# Notebook: a nanobody against a nucleoside deaminase from Salinibacterium

The target was a nucleoside deaminase from Salinibacterium, possibly a single domain of the full protein. The binder was a nanobody, a single antibody domain of 119 residues that usually grips through three loops, CDR1, CDR2 and CDR3. Everything said here about structure or binding is a model's prediction, and none of it is an experimental finding. Residues are numbered sequentially along each chain as shown.

Target sequence: MTAADRPSQITNAMRAALELSADAITAGEFPYGAVVIDAYGVIVGRAHDRVETDDDLTSHAEILAVQDAVRNHGRSLAGCTLVSGVEPCAMCFSAAWTAGVEHLVFGLSMSEMLQLRPDALDEISIDSVALSALTERRISVTSGVLADECRTLWAR

Starting nanobody: QVQLVESGGGLVQAGGSLRLSCAASGITSSLYRMGWYRQAPGKERELVAGIITLRDFTYYADSVKGRFTISRDNAKNTVYLQMNSLKPEDTAVYYCAASHAGRMSFKYWGQGTQVTVSS

Folding the sequences together gives this model.
Amino acid sequence: MTAADRPSQITNAMRAALELSADAITAGEFPYGAVVIDAYGVIVGRAHDRVETDDDLTSHAEILAVQDAVRNHGRSLAGCTLVSGVEPCAMCFSAAWTAGVEHLVFGLSMSEMLQLRPDALDEISIDSVALSALTERRISVTSGVLADECRTLWAR
Amino acid sequence: QVQLVESGGGLVQAGGSLRLSCAASGITSSLYRMGWYRQAPGKERELVAGIITLRDFTYYADSVKGRFTISRDNAKNTVYLQMNSLKPEDTAVYYCAASHAGRMSFKYWGQGTQVTVSS
Repeated sequence: MTAADRPSQITNAMRAALELSADAITAGEFPYGAVVIDAYGVIVGRAHDRVETDDDLTSHAEILAVQDAVRNHGRSLAGCTLVSGVEPCAMCFSAAWTAGVEHLVFGLSMSEMLQLRPDALDEISIDSVALSALTERRISVTSGVLADECRTLWAR
Repeated sequence: QVQLVESGGGLVQAGGSLRLSCAASGITSSLYRMGWYRQAPGKERELVAGIITLRDFTYYADSVKGRFTISRDNAKNTVYLQMNSLKPEDTAVYYCAASHAGRMSFKYWGQGTQVTVSS
């Protein structure tokens, strides 16, 4: 596998997450979407928010995508990347970390999203970099991927 | 079941003020947040202001910052929207909304109160 393939894998995964974010809007949810990709860039888990749909405050896109990846990839998500339109909250970060996810990629930080939609505020006030620093098995954090496209969904 | 009742709407001249009230009843536990949305004919419902009740943290749409103030009376489960320096573009039906959590769309909605700002 060459280094040139990884940036395309990340961009393709983010586009898939953003399609799920658009599906969330159609379903009456906030535009949260997420995928999990393996080391080869294959999507092994995907979801959008189902908080309203399932009447379940923990049915976040990231949680559901991790659960889906566990079913399809296996119990451990070692070598996997969680890709989401918006930075995961502390709950979702912890779920991904617990499942063995090694990389976290998002478009908008939570603070950037909240500038567009302050009515979506629901967070423990700690970002993903700070959370990773508290863990022995660090999770890498990459931000800003397709941020302009993410903003378009959240500005609507 | 939680019920939200708005009051205080009406007709006002541009530059004037109105104070909206939203009384919540049927509550057995604290509401996480309450807020105000508005909808003008032919437009989508838009955020006006909100408050996170446990922290008294407030937030506003850019179009109303500096002119509108949201507040609450904890003892009465009531939120208020003080609307100053009103403009014709503030004309809309104003809806009170509430939820038990932030990530959830507002679960409870009032019937709305009309605000009309004449030029």

The starting design had no dependable modelled placement on the target, so no contact could be assigned to any of its residues. It was the first template. Each step changed one or more residues of the current template and compared the result with it.

## Step 1: L54->F/F106->L

The first mutations exchanged greasy side chains for other greasy ones. L54, in CDR2, became the larger, aromatic phenylalanine, while F106, in CDR3, became the smaller, non-aromatic leucine. With no reliable pose, neither old residue had a known partner on the target.

The double mutant was predicted to bind worse, and the template stayed as it was. F54 and L106 could not be placed reliably either, so the contacts offer no explanation.

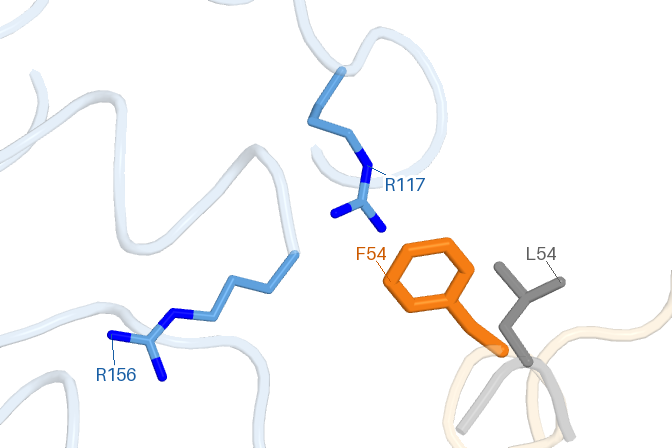
Close-up of L54->F with the old binder laid onto the new pose, showing the old side chain in gray, the new one in orange and target residues R117 and R156 in blue. Only one of the repeated predictions is pictured each time, with dashes for its possible hydrogen bonds; the discussion ignores those that don't recur across predictions.

## Step 2: F57->R/A101->S/S105->P

Three positions changed together. In CDR2, F57 became arginine, trading an aromatic ring for a positive charge. In CDR3, A101 became serine, which adds a small polar group, and S105 became proline, which removes one. None of the old residues had a dependable contact.

The triple mutant was superior by the score and became the new template. The modelled complex now showed recognizable contacts. P105 rested against the target's G28, E29 and F30, R57 came lightly up to E123, and S101 lightly met V51 and L57. An arginine beside an acidic residue is a sensible charge match, but the three mutations arrived together and none can be credited alone.

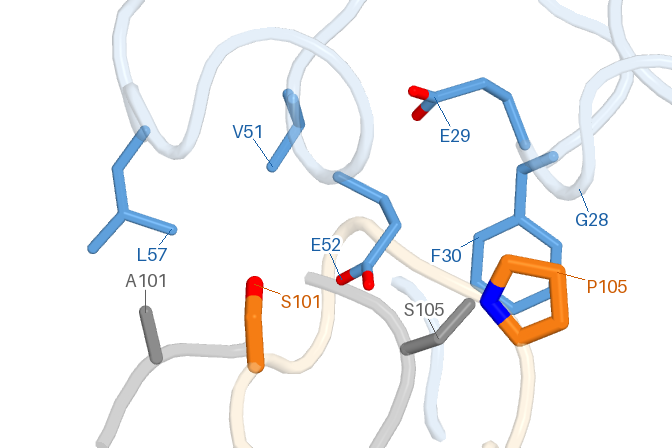
Close-up of S105->P and A101->S, with target residues G28, E29, F30, V51, E52 and L57.

## Step 3: G102->D

G102 sits in CDR3 and has no side chain. In the template it lightly touched the target's F30, D119 and A120. The mutation put a negatively charged aspartate there.

The modelled interaction got weaker, and the template was kept. D102 had no reliable placement. A likely reason is charge: the new acid would enter a neighborhood that already holds the target's D119, and like charges repel.

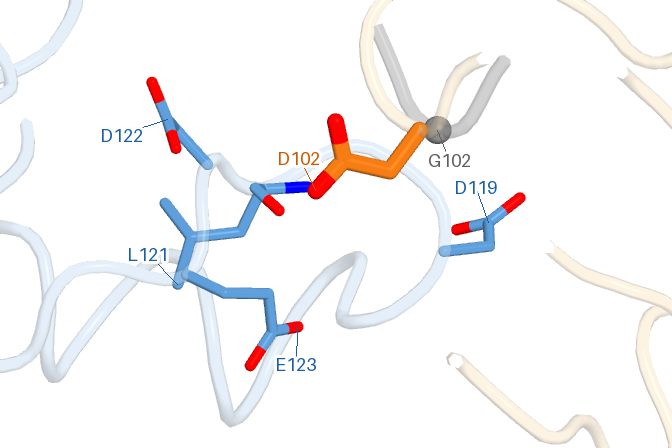
Close-up of G102->D, with target residues D119, L121, D122 and E123.

## Step 4: R103->Q

R103, also in CDR3, was the template's busiest residue. It lay against the target's Y32, V51 and H60, formed salt bridges with D49 and E62, and hydrogen-bonded to H60. Glutamine is polar but uncharged, and shorter.

This mutant was inferior by the score, so R103 remained. Q103 could not be placed with confidence. Glutamine can still hydrogen-bond, but it cannot form a salt bridge, and that loss of charge probably mattered between two target acids.

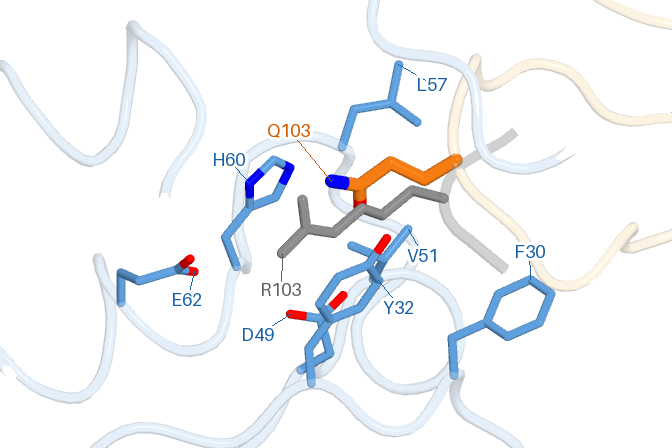
Close-up of R103->Q, with target residues F30, Y32, D49, V51, L57, H60 and E62.

## Step 5: Y32->H

In CDR1, the binder's own Y32 became histidine, a smaller ring that is more polar. The tyrosine had no steady contact with the target.

The change was predicted to bind better, and H32 joined the template. The histidine had no steady contact either. Elsewhere, the side chain of R55 gained a hydrogen bond to the backbone of the target's E123, while R103 no longer lay against V51 and P105 no longer lay against G28. These mixed, indirect shifts do not clearly explain the gain.

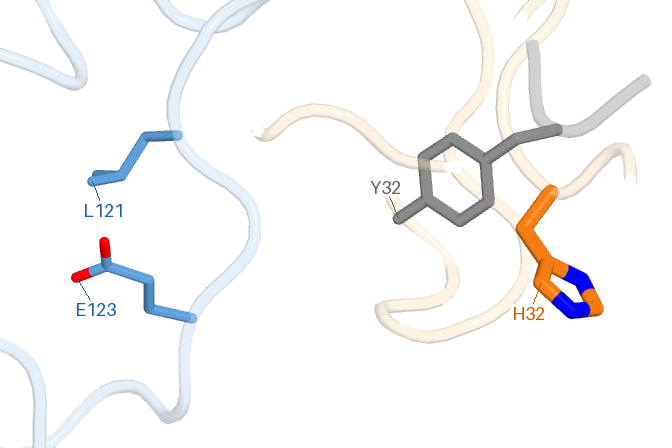
Close-up of Y32->H, with target residues L121 and E123.

## Step 6: L54->F/R103->K/P105->A

This step returned to L54, which had no steady contact, and again made it phenylalanine. R103 became lysine, keeping the positive charge. In the template R103 lay against Y32 and H60, hydrogen-bonded to H60, and formed salt bridges with D49, E62 and E123. P105, resting on E29 and F30, became the smaller alanine.

The combination was predicted to bind far worse, and the template did not change. None of the three new residues had a trustworthy placement. Lysine carries arginine's charge but has fewer groups able to hydrogen-bond, so it may not serve so many partners at once. Still, the loss belongs to all three mutations jointly.

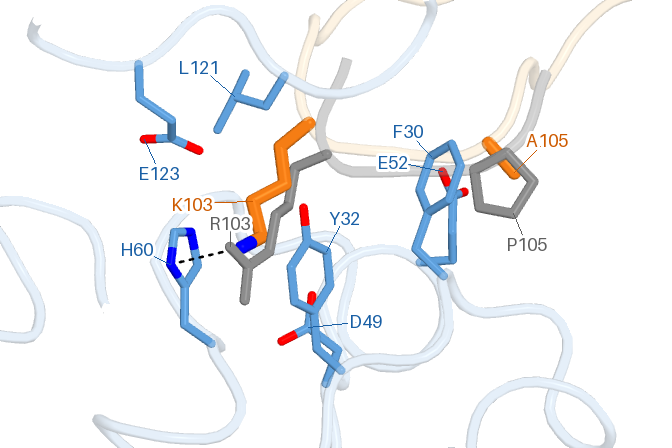
Close-up of R103->K and P105->A, with target residues F30, Y32, D49, E52, H60, L121 and E123.

## Step 7: R57->M

R57, the CDR2 arginine brought in earlier, now lay against the target's L114, and its side chain hydrogen-bonded to the backbone of L121. Methionine is also long, but it is uncharged and greasy.

On its own, this mutation made the modelled interaction much weaker, and R57 stayed. M57 had no dependable pose. Methionine might have kept some greasy contact with L114, but it could not replace arginine's polar one, which is a plausible reason for the drop.

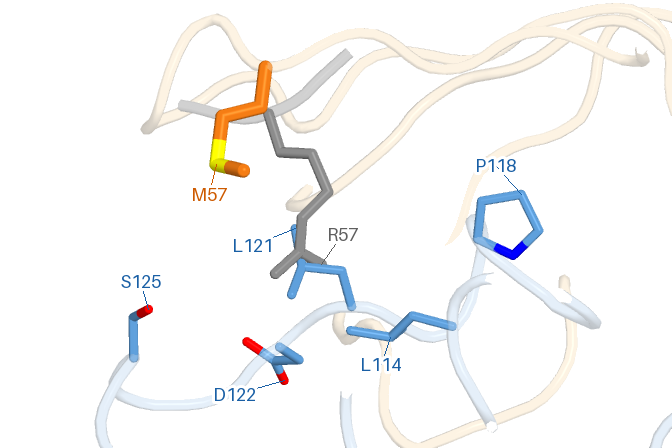
Close-up of R57->M, with target residues L114, P118, L121, D122 and S125.

## Step 8: R57->I/M104->G/P105->A

R57, with the same contacts to L114 and L121, now became isoleucine, greasy and branched. M104, a CDR3 residue lying against the target's V51 and E52, became glycine and so lost its side chain. P105, on E29 and F30, became alanine.

The triple mutant was far inferior by the score, and the template held. None of the replacements could be placed reliably. Isoleucine, like methionine, lacks arginine's charge and hydrogen-bonding groups, which may have contributed, but this step cannot separate the three effects.

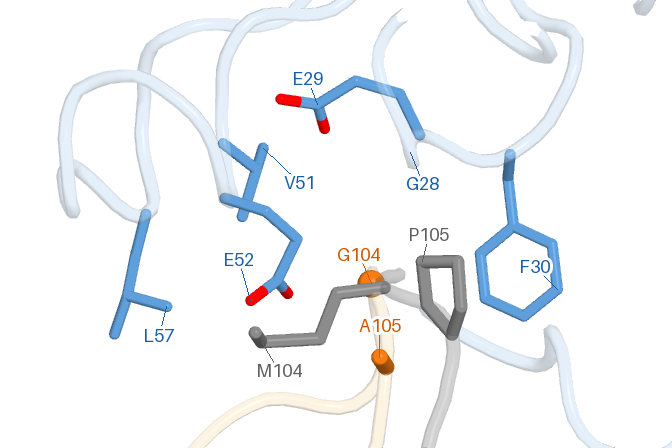
Close-up of P105->A and M104->G, with target residues G28, E29, F30, V51, E52 and L57.

## Step 9: M104->G/F106->P

M104, still against V51 and E52, again became glycine, this time alongside a change of F106 to proline. F106 had no steady contact with the target.

The pair was predicted to bind better and entered the template. G104 kept only light contact with F30 and E52, and P106 touched nothing steadily. Around them, the side chain of R33 gained a hydrogen bond to the backbone of L121, L47 settled on P118, and R103 again met V51. In exchange, R33 lost a salt bridge with D119, and R55 lost its hydrogen bond to the backbone of E123. The smaller residue at 104 may have let the interface settle differently, though the two mutations cannot be told apart.

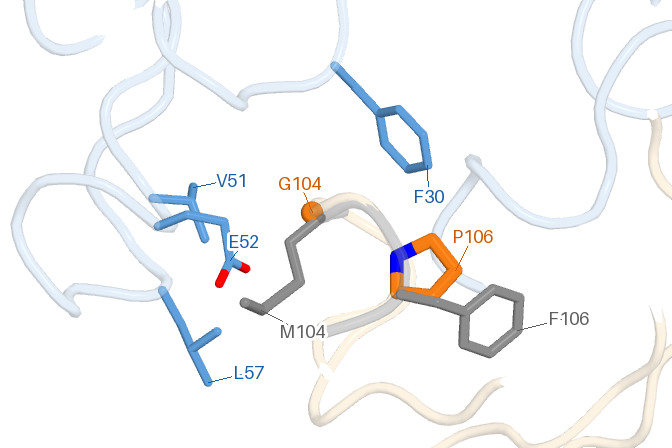
Close-up of M104->G and F106->P, with target residues F30, V51, E52 and L57.

## Step 10: L54->S/H100->T

L54 in CDR2 became serine, small and polar. H100 in CDR3 became threonine, also smaller than what it replaced. Neither old residue had a steady contact.

The modelled interaction got stronger, and both mutations were carried forward. S54 still touched nothing steadily, while T100 came lightly against the target's E52 and L57. Those faint contacts account for little of the gain, and its source remains unclear.

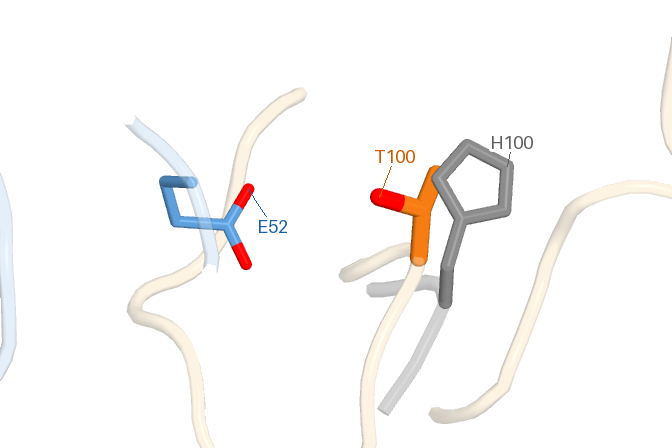
Close-up of H100->T, with target residue E52.

## Step 11: S101->D/G104->R

S101 now hydrogen-bonded to the target's E52, and G104 lightly touched F30 and E52. The mutations placed a negative aspartate at 101 and a large, positive arginine at 104.

The result was predicted to bind far worse, and the template stood. R104 did find partners: it lay against V51, E52 and D55 and formed salt bridges with E52 and D55. R55 also gained a salt bridge with E123. But D101 now lay against L57 without the hydrogen bond to E52, H32 lost its hydrogen bond to D122, and R33 lost those to the backbone of P118 and L121. New salt bridges apparently did not make up for the disturbed contacts elsewhere.

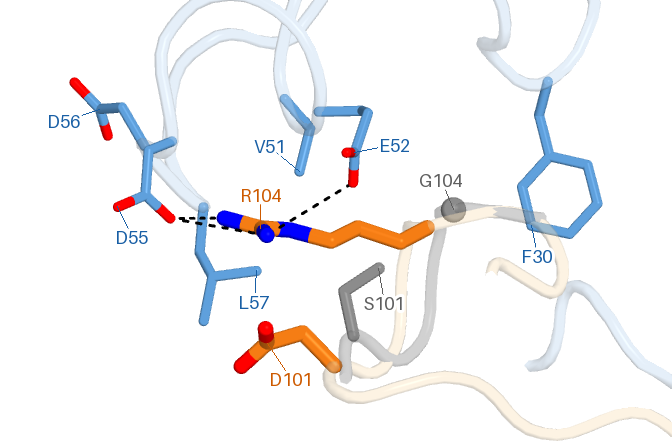
Close-up of G104->R and S101->D, with target residues F30, V51, E52, D55, D56 and L57.

## Step 12: I52->L/R103->E

I52, in CDR2, lay against the target's D122 and became leucine, a close relative. R103, still against Y32 and H60 and bonded to D49, E62, E123 and H60, became glutamate, which reversed its charge.

The double mutant was far inferior by the score, leaving the template as before. L52 moved to L121, and E103 kept only light contact with F30, L57 and H60. H32 lost its bond to D122, and R33 its bonds to the backbone of P118 and L121. The likeliest culprit is the negative charge placed among target acids, although I52->L was not tested separately.

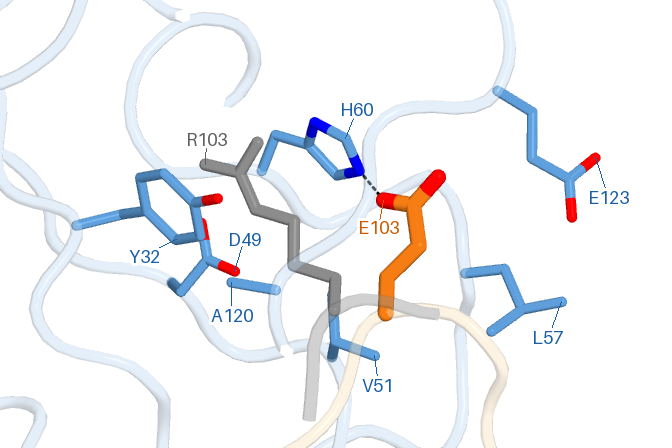
Close-up of R103->E, with target residues Y32, D49, V51, L57, H60, A120 and E123.

## Step 13: G102->Y/R103->F

G102 now shared a backbone-to-backbone hydrogen bond with the target's L121, and R103 held the same contacts as before. They became tyrosine and phenylalanine, two bulky aromatic residues.

The modelled interaction became much weaker, and the template was retained. The whole pose shifted. Y102 only lightly met L121, F103 lay against L57, and P105 moved onto E52. H32 lost its bond to D122, while R33 lost its bond to the backbone of P118 and its packing against D119. Phenylalanine cannot answer the acids that R103 had paired with, which probably contributed.

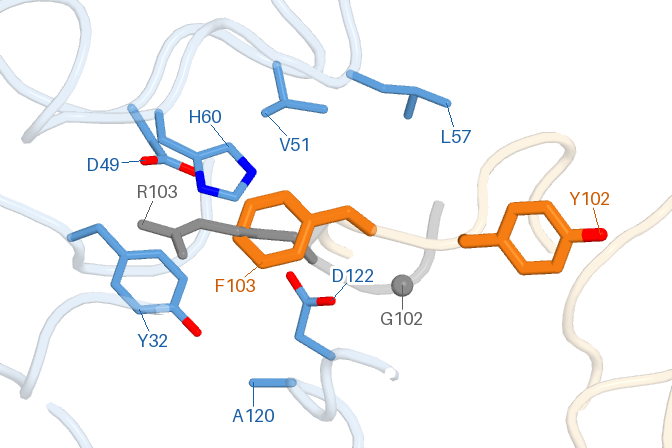
Close-up of R103->F and G102->Y, with target residues Y32, D49, V51, L57, H60, A120 and D122.

## Step 14: R55->E/S101->T/P105->G

R55, in CDR2, formed a salt bridge with the target's D122 and became glutamate. S101, bonded to E52, became threonine, which is slightly larger but keeps the hydroxyl. P105, on E29 and F30, became glycine.

This version was predicted to bind far worse, so the template remained. E55 had no steady contact, T101 lay against L57, and the backbone of G105 hydrogen-bonded to E52. I52 moved onto L121, and H32 and R33 lost the same contacts as in the previous step. A negative E55 would be expected to repel D122, but the three changes were not separated.

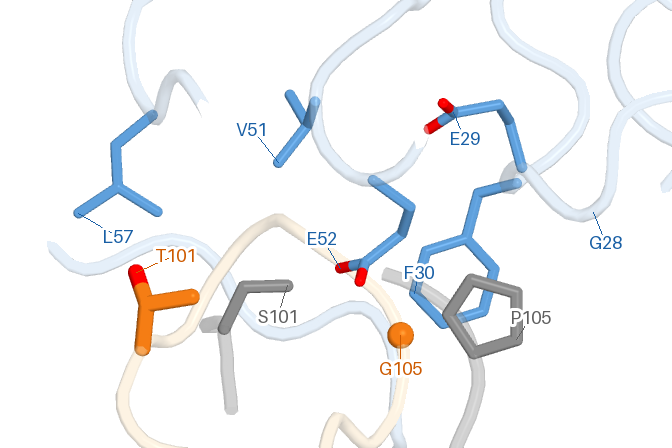
Close-up of P105->G and S101->T, with target residues G28, E29, F30, V51, E52 and L57.

## Step 15: R33->M/S101->N/R103->N

R33, in CDR1, lay against the target's D119, and its side chain hydrogen-bonded to the backbone of P118, D119 and L121. It became methionine. S101, bonded to E52, and R103, with its full set of contacts, both became asparagine.

The triple mutant was much inferior by the score, and the template was unchanged. None of the new residues could be placed dependably. Two positive charges facing an acidic surface were removed at once, a probable reason for the loss, though not one that can be assigned to a single position.

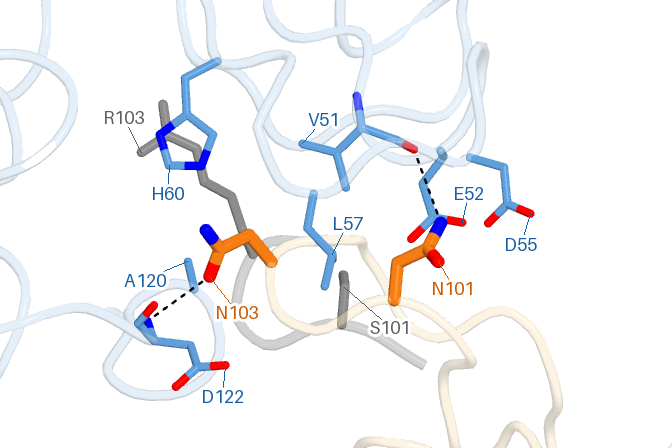
Close-up of R103->N and S101->N, with target residues V51, E52, D55, L57, H60, A120 and D122.

## The design that came out on top

The best design overall was the template set in step 10. It was predicted to bind far better than the starting nanobody, with a confidently modelled interface.

Final nanobody: QVQLVESGGGLVQAGGSLRLSCAASGITSSLHRMGWYRQAPGKERELVAGIITSRDRTYYADSVKGRFTISRDNAKNTVYLQMNSLKPEDTAVYYCAASTSGRGPPKYWGQGTQVTVSS

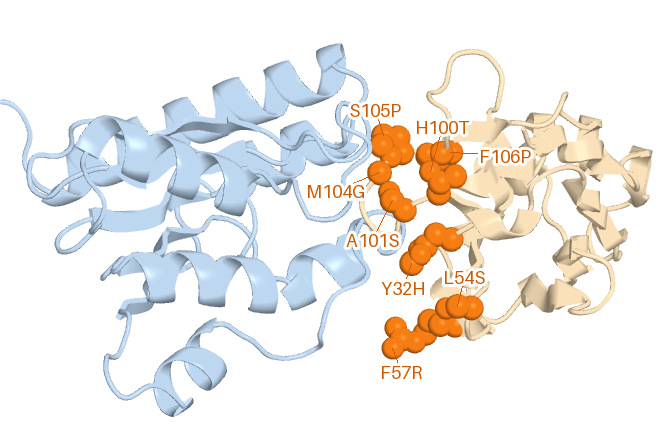
The whole final complex, with the target in pale blue, the binder in pale orange and the side chains that differ from the start as orange spheres.

## What this target wants from a binder

The predictions favor a binder that brings positive charge to an acidic surface. R103 is the center of it, reaching the target's D49, E62, E123 and H60. Glutamine failed there alone, and lysine, glutamate, phenylalanine and asparagine failed in company, so arginine looks specifically suited. R33 grips the loop at P118, D119 and L121, and R55 pairs with D122. Both are worth keeping, though their replacements were tested only in combinations. Arginine is also favored at 57: methionine alone cost a great deal, even though R57 is not among the final interface's main contacts.

Small residues suit the middle of CDR3. G102 bonds through its backbone to L121, and aspartate alone was worse there. S101 bonds to E52, and P105 rests on E29 and F30. Their other replacements also lost, but always alongside further mutations. Glycine at 104 was accepted in the company of P106, while the same glycine lost alongside changes at 57 and 105.

Around these, H32 reaches D122, as does I52, while Y37, L47 and Y59 support the contact with P118 and D119; those last three were never varied. The things to avoid are added negative charge facing the target's acids, and greasy replacements for the arginines. A new salt bridge is no guarantee either, as R104 showed, if the established contacts give way around it.